Shaping a nanobody against a Bacillus thermotolerans DUF2922 protein

The starting design is a 122-residue nanobody that lays its CDR3 loop along a strand of its target, a DUF2922 domain-containing protein from Bacillus thermotolerans. All structures and outcomes here are computed predictions, and real binding may differ.

Starting design: QVQLQESGGGLVQPGGSLRLSCSASGSSFIIIDMGWYRQALGKQRELVANILGRGRINYIDSVKGRFTISRDNAKNMVYLQMNSLKPEDTAVYFCNAFVLNRRSGRVLDNYWGQGTQVTVSS

Target: MNTVLELYFISQLGEEEKMTVRNPKPDLTADEIKSVMEDMIAADIFVTPSGAIASPSRARYVKRTTQDVEF

Here is the predicted structure of the unmutated complex.
């Protein structure tokens, strides 16, 4: 099963913008995730249609599962 | 695609030193940070140290003062100097790179090397 970590930031123009982390590092705590988000902001290379990312908003893990339907 | 190549592992006596190296190669990526993780037999992989492209460095408490991470941005290299090695440092050491995909500008990924064994025993 594949899990991604979705990171939502507030951009310079005030819009919520999503960045997606594939193959997220294992066992991240909420504080560690926020720290990663702060590091991404400080790196100053992430540009969105509404400007650079400026602050953390929220984060979530998204896990896809499937179940075959048998006939 | 990012490829990571580790080197520098081996067998060493307690108190000894080793220097691990990792090179990152490939195209269409920007490296956000690089680092070292380790996995001892029967345990989960744990962070050892990482270094961001802007130079901020983190270590776990058990290696502070003994290990030093450094980075050569021009060569996409990261190094781990391990001094005063202890048996508890025995593990497979993995290089990690956290990268941004240049094409998307919004998708990040973690890449891992195959690992290099470090064994500290008398």

Numbering runs sequentially along each chain, without an antibody scheme. Binder R106 and L108 pair backbone to backbone with the target strand at T20 and R22. Binder I30, I32, F98 and L100 cover a hydrophobic patch formed by target V21, V36, M40, I45 and F46. CDR2 meets the target helix around D39, while binder D33, Y37, N96 and N110 surround target K25.

Problem: If the starting design acquires D33S, L52V and D109E, which way does binding move?

Solution: Sharply downward, by prediction. Binder S33 loses the salt bridge to target K25, and binder N96 loses its hydrogen bond there, although N110 gains one. Binder E109 touches target N23 without the former hydrogen bond, and V52 still meets target D39. The lost polar pairings may be the cost, and the start remains the working design.

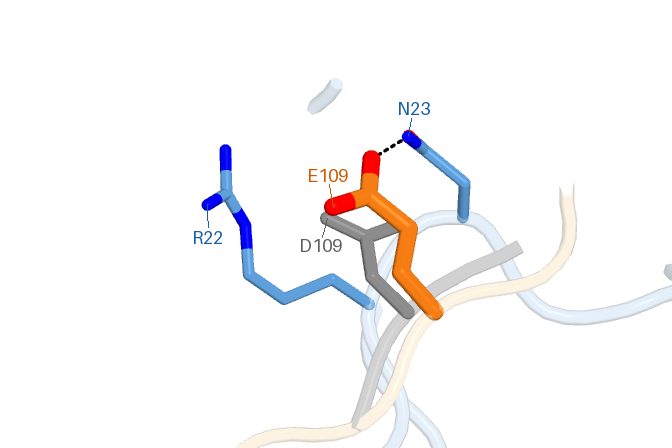
D109E beside target R22 and N23, with the old side chain gray, the new one orange and target residues blue. Here and below, any dashes link polar atoms that lie close in one sampled model; the text goes by what most predictions agree on, which may be fewer bonds.

Problem: Is the variant with L52N, L100W and D109Y worth pursuing?

Solution: Yes, it is predicted to bind better, and it becomes the working design. Binder N52 hydrogen-bonds to target D39, which leucine could only rest against. The larger W100 covers target I45 as well as F46, while Y109 stays on target R22 but drops the bond to N23. Better polar matching and wider hydrophobic cover may both contribute.

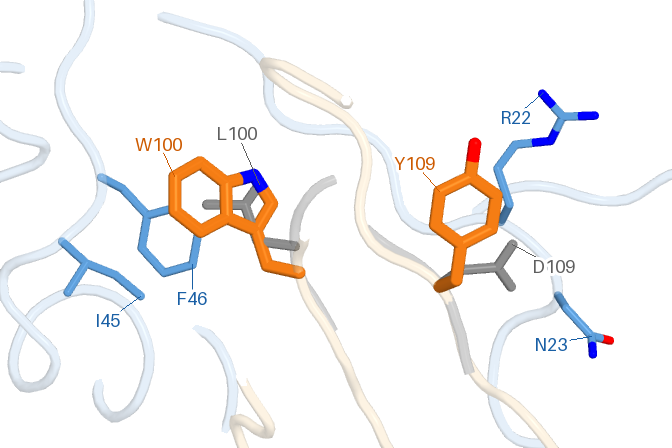
L100W and D109Y with target R22, N23, I45 and F46.

Problem: With N96E, G105L and L108Q, would the binder hold on more firmly?

Solution: No, far less firmly in the prediction, which yields no reliable bound arrangement. Binder L108 normally lies against target M19, M40 and F46, a greasy surface that may suit polar glutamine poorly, but the new contacts cannot be read.

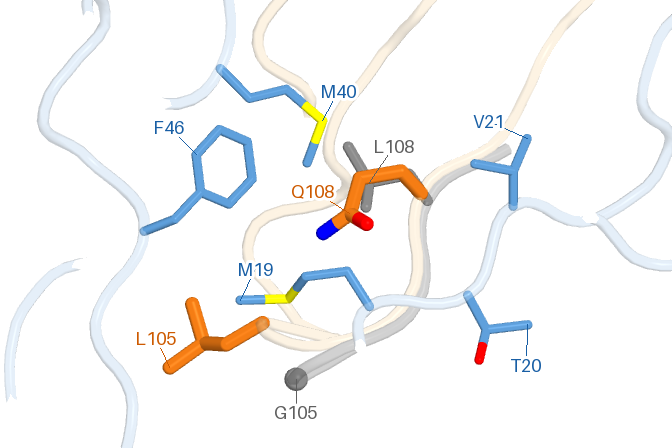
L108Q and G105L with target M19, M40 and F46.

Problem: Where does binding go if the working design takes on F98L, R102S and G105E?

Solution: Upward, by prediction, and all three mutations carry forward. Binder L98 keeps target V21 but leaves V36 and M40. Binder position 102 has no lasting contact before or after, and 105 still only grazes target M19. The contacts do not explain the gain.

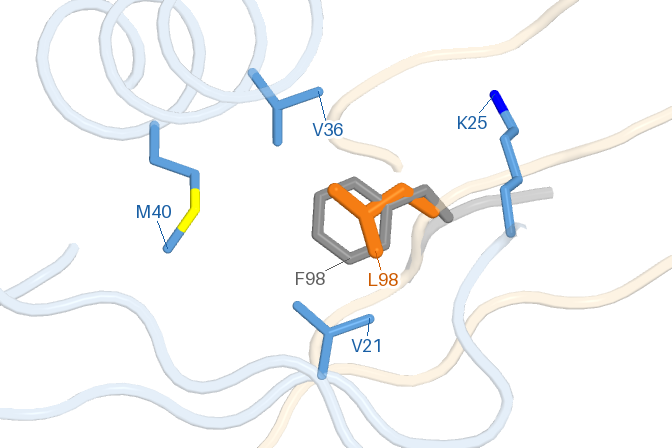
F98L among target V21, V36 and M40.

Problem: Is there a case for D33T, N52Y and R56E?

Solution: No, predicted binding is worse. Binder T33 gains a hydrogen bond to target D39, but Y52 loses one. E56 gives up arginine's salt bridge to target D39 and its bonds to S35, plausibly because an acid is unwelcome beside another acid.

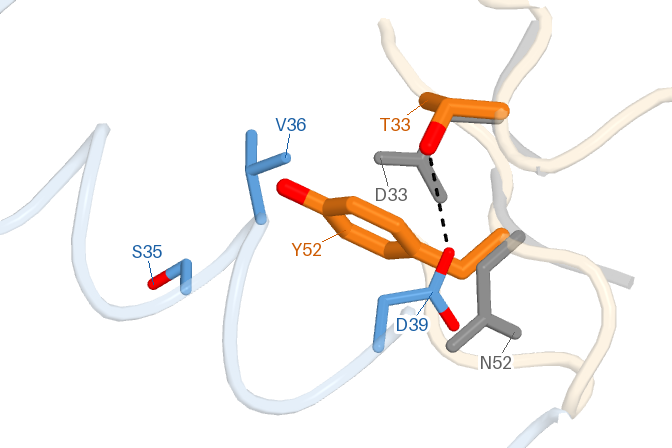
N52Y and D33T near target S35, V36 and D39.

Problem: Would R56M, N96G and N110S tighten the grip?

Solution: No, the modelled grip is much looser. Binder M56 lets go of the target helix, and both G96 and S110 lose contact with target K25. Binder D33 regains its salt bridge to that lysine, apparently too little to compensate.

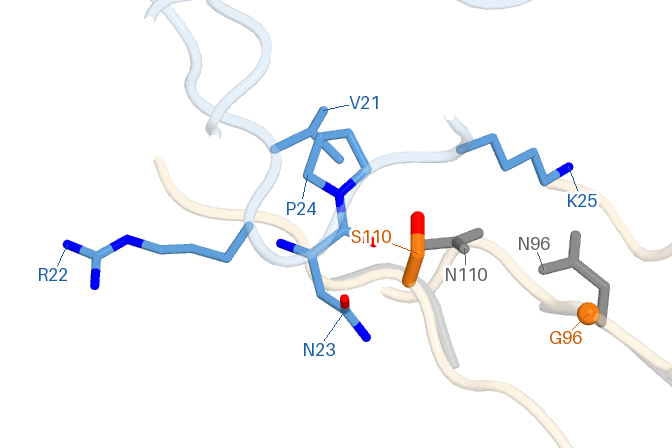
N110S and N96G along target R22 through K25.

Problem: Suppose the working design gains I30T, R54F and W100Y. How does binding shift?

Solution: It is expected to fall. Binder Y100 keeps target F46 but no longer reaches I45, which now meets the more polar binder T30. F54 rests on target A42 and A43 without arginine's hydrogen bond. Thinner hydrophobic cover of target I45 is one possible cause.

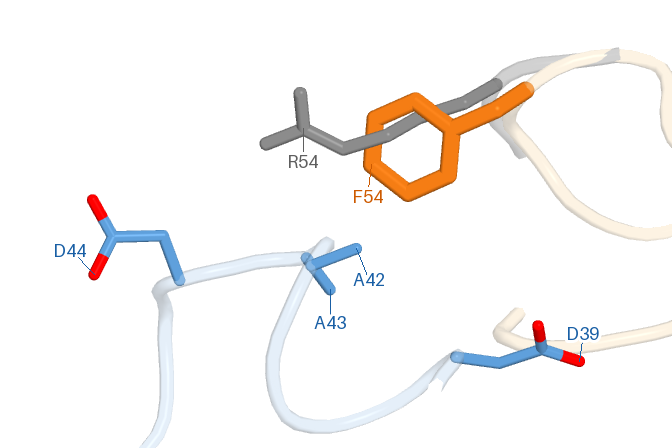
R54F beside target A42 and A43.

Problem: Does the combination of D33Y, R56L and L108I merit keeping?

Solution: No, it is computed to bind far worse. Binder L56 cannot replace arginine's bonds to target S35 and D39, and Y33 only brushes target K25. I108 preserves the backbone pairing but trades target F46 for M19 and V21. Losing the helix anchor probably contributes.

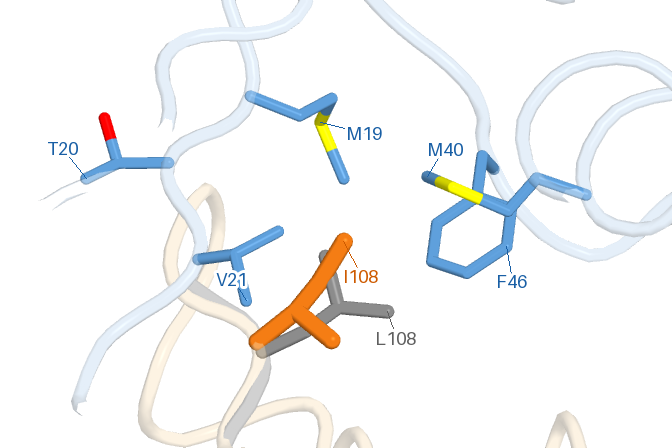
L108I among target M19, V21, M40 and F46.

Problem: Would a binder carrying N52V, R106F and Y109E cling more tightly?

Solution: No, much less tightly, by prediction. Binder V52 loses the hydrogen bond to target D39. F106 packs against target M19 and T48 but forfeits the E17 salt bridge and the bond to K18's backbone, while E109 stays on target R22. Nonpolar packing seems a poor substitute for these polar links.

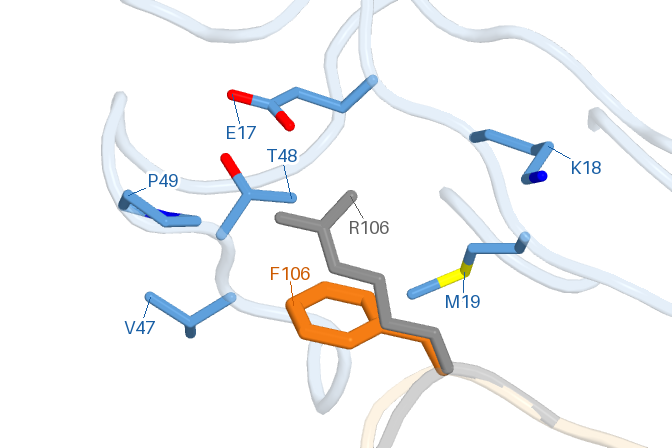
R106F with target E17, K18, M19 and T48.

Problem: In which direction do I32L, D33R and N110F take binding?

Solution: Downward, as modelled. Binder R33 forms a salt bridge with target D39, and F110 finds new packing. However, L32 leaves target D39 and M40, F110 loses the hydrogen bonds to target N23, and binder Y37 and N96 lose theirs to target K25. These losses appear to outweigh the gains.

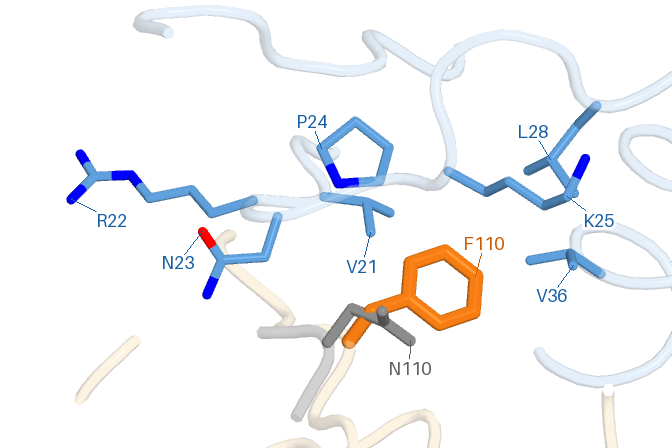
N110F with target V21, N23, P24, K25 and L28.

Problem: Is a variant with I32K, D33R and V107S worth taking further?

Solution: No, its predicted binding is far worse, with no dependable placement on the target. Binder I32 ordinarily touches target M40 and F46, where burying a charged lysine could be costly, though the mutations cannot be judged separately.

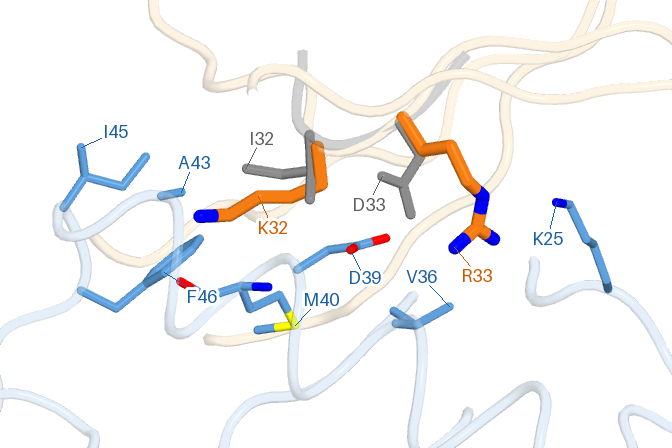
D33R and I32K laid onto the earlier design's pose, near target K25, D39, M40 and F46.

Problem: Given N52L, W100L and Y109D, would the hold be firmer?

Solution: No, it is predicted to be far weaker. Restoring these starting residues removes the hydrogen bond to target D39 and tryptophan's reach to target I45. Binder D109 makes a salt bridge with target R22 and a hydrogen bond with N23, yet these do not rescue the variant.

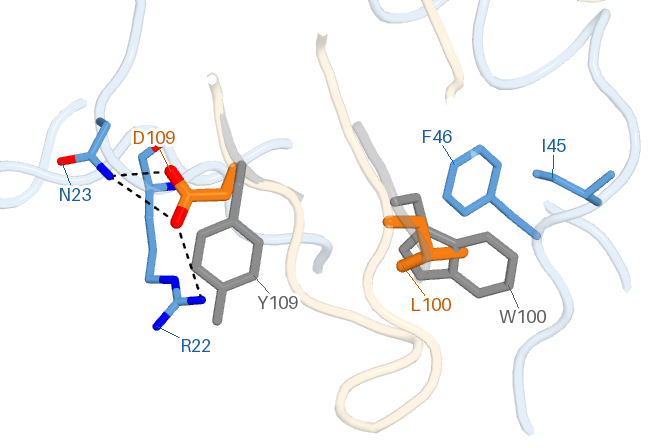
Y109D and W100L with target R22, N23, I45 and F46.

Problem: What happens to binding under I30F, I32L and R54A?

Solution: It stays about level in the prediction, so the working design is unchanged. Binder F30 extends to target A43, L32 keeps target M40 and F46, and A54 loses target A42. Either that arginine contact matters little or the other mutations offset its loss.

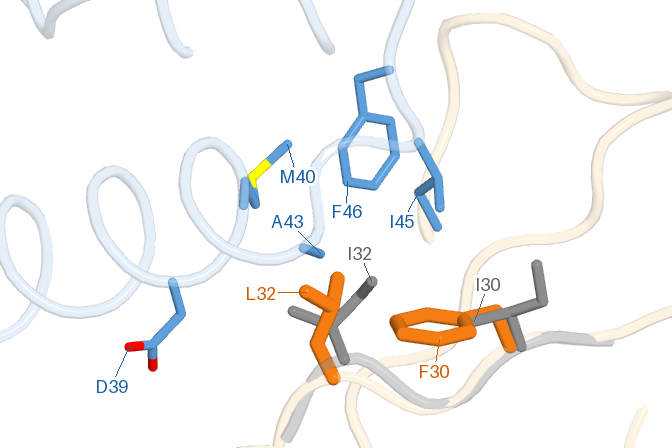
I32L and I30F against target M40, A43, I45 and F46.

Problem: Are R54Y, R106Q and L108I worth adopting together?

Solution: No, computed binding is far worse. Binder Y54 finds a hydrogen bond to the backbone of target A43, and I108 remains well packed. Neutral Q106 keeps its strand contacts but loses the salt bridge to target E17, a plausible cause, although binder I32, D33 and L98 also lose packing.

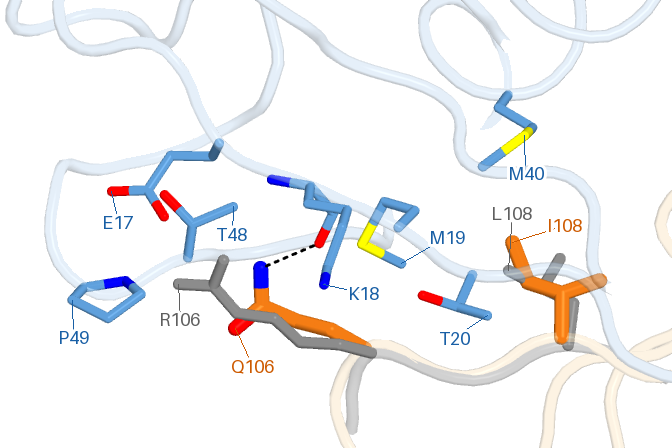
L108I and R106Q with target E17, M19, T20 and M40.

Problem: Would the nanobody sit more securely with I30L, D33S and N96M?

Solution: No, far less securely by prediction, and its position is too uncertain to read contacts from. Methionine's side chain cannot reproduce the hydrogen bond from binder N96 to target K25, which may be part of the reason.

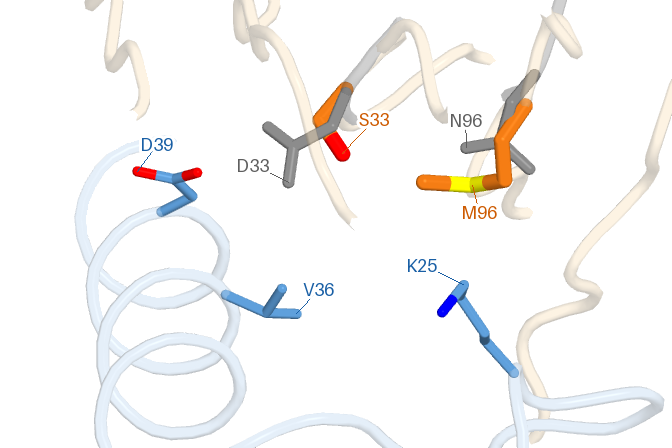
D33S and N96M near target K25, V36 and D39.

Problem: If N52E, L108F and Y109H enter the working design, which way does binding go?

Solution: It is predicted to drop. Binder E52 bonds to target S35 but puts a negative charge beside D39, and binder R56 loses its salt bridge there. F108 keeps the strand pairing and H109 stays on target R22, so repulsion at the helix is a reasonable suspect.

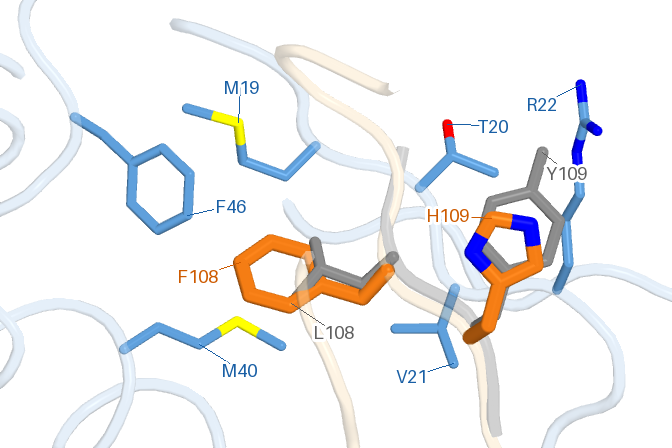
L108F and Y109H with target M19, R22, M40 and F46.

The best design carries L52N, F98L, L100W, R102S, G105E and D109Y. It is predicted to bind far better than the start, with moderate confidence in the modelled interface.

Final design: QVQLQESGGGLVQPGGSLRLSCSASGSSFIIIDMGWYRQALGKQRELVANINGRGRINYIDSVKGRFTISRDNAKNMVYLQMNSLKPEDTAVYFCNALVWNSRSERVLYNYWGQGTQVTVSS

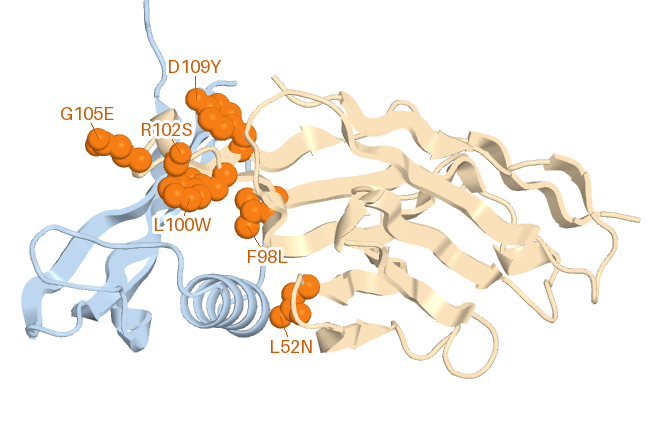
The whole final complex, with the target pale blue, the binder pale orange and side chains that differ from the start as orange spheres.

Because the mutations come in groups, each position's preference is an inference. The predictions favor a CDR3 paired with the target strand, with arginine at binder 106 facing target E17, leucine at 108 against target M40 and F46, and tyrosine at 109 on target R22. They also favor hydrophobic side chains at binder 30 and 32 and a broad tryptophan at 100 over target I45 and F46, while leucine suffices at binder 98.

Around that core, the favored partners are polar: binder N52 and R56 for target D39, and binder Y37, N96 and N110 for the target loop holding N23 and K25. Binder D33 is best retained despite its closeness to target D39, since every variant replacing it fares worse. The predictions argue against adding acids at binder 52 or 56, placing charged or polar groups at 32 or 108, and trading the polar anchors for extra packing.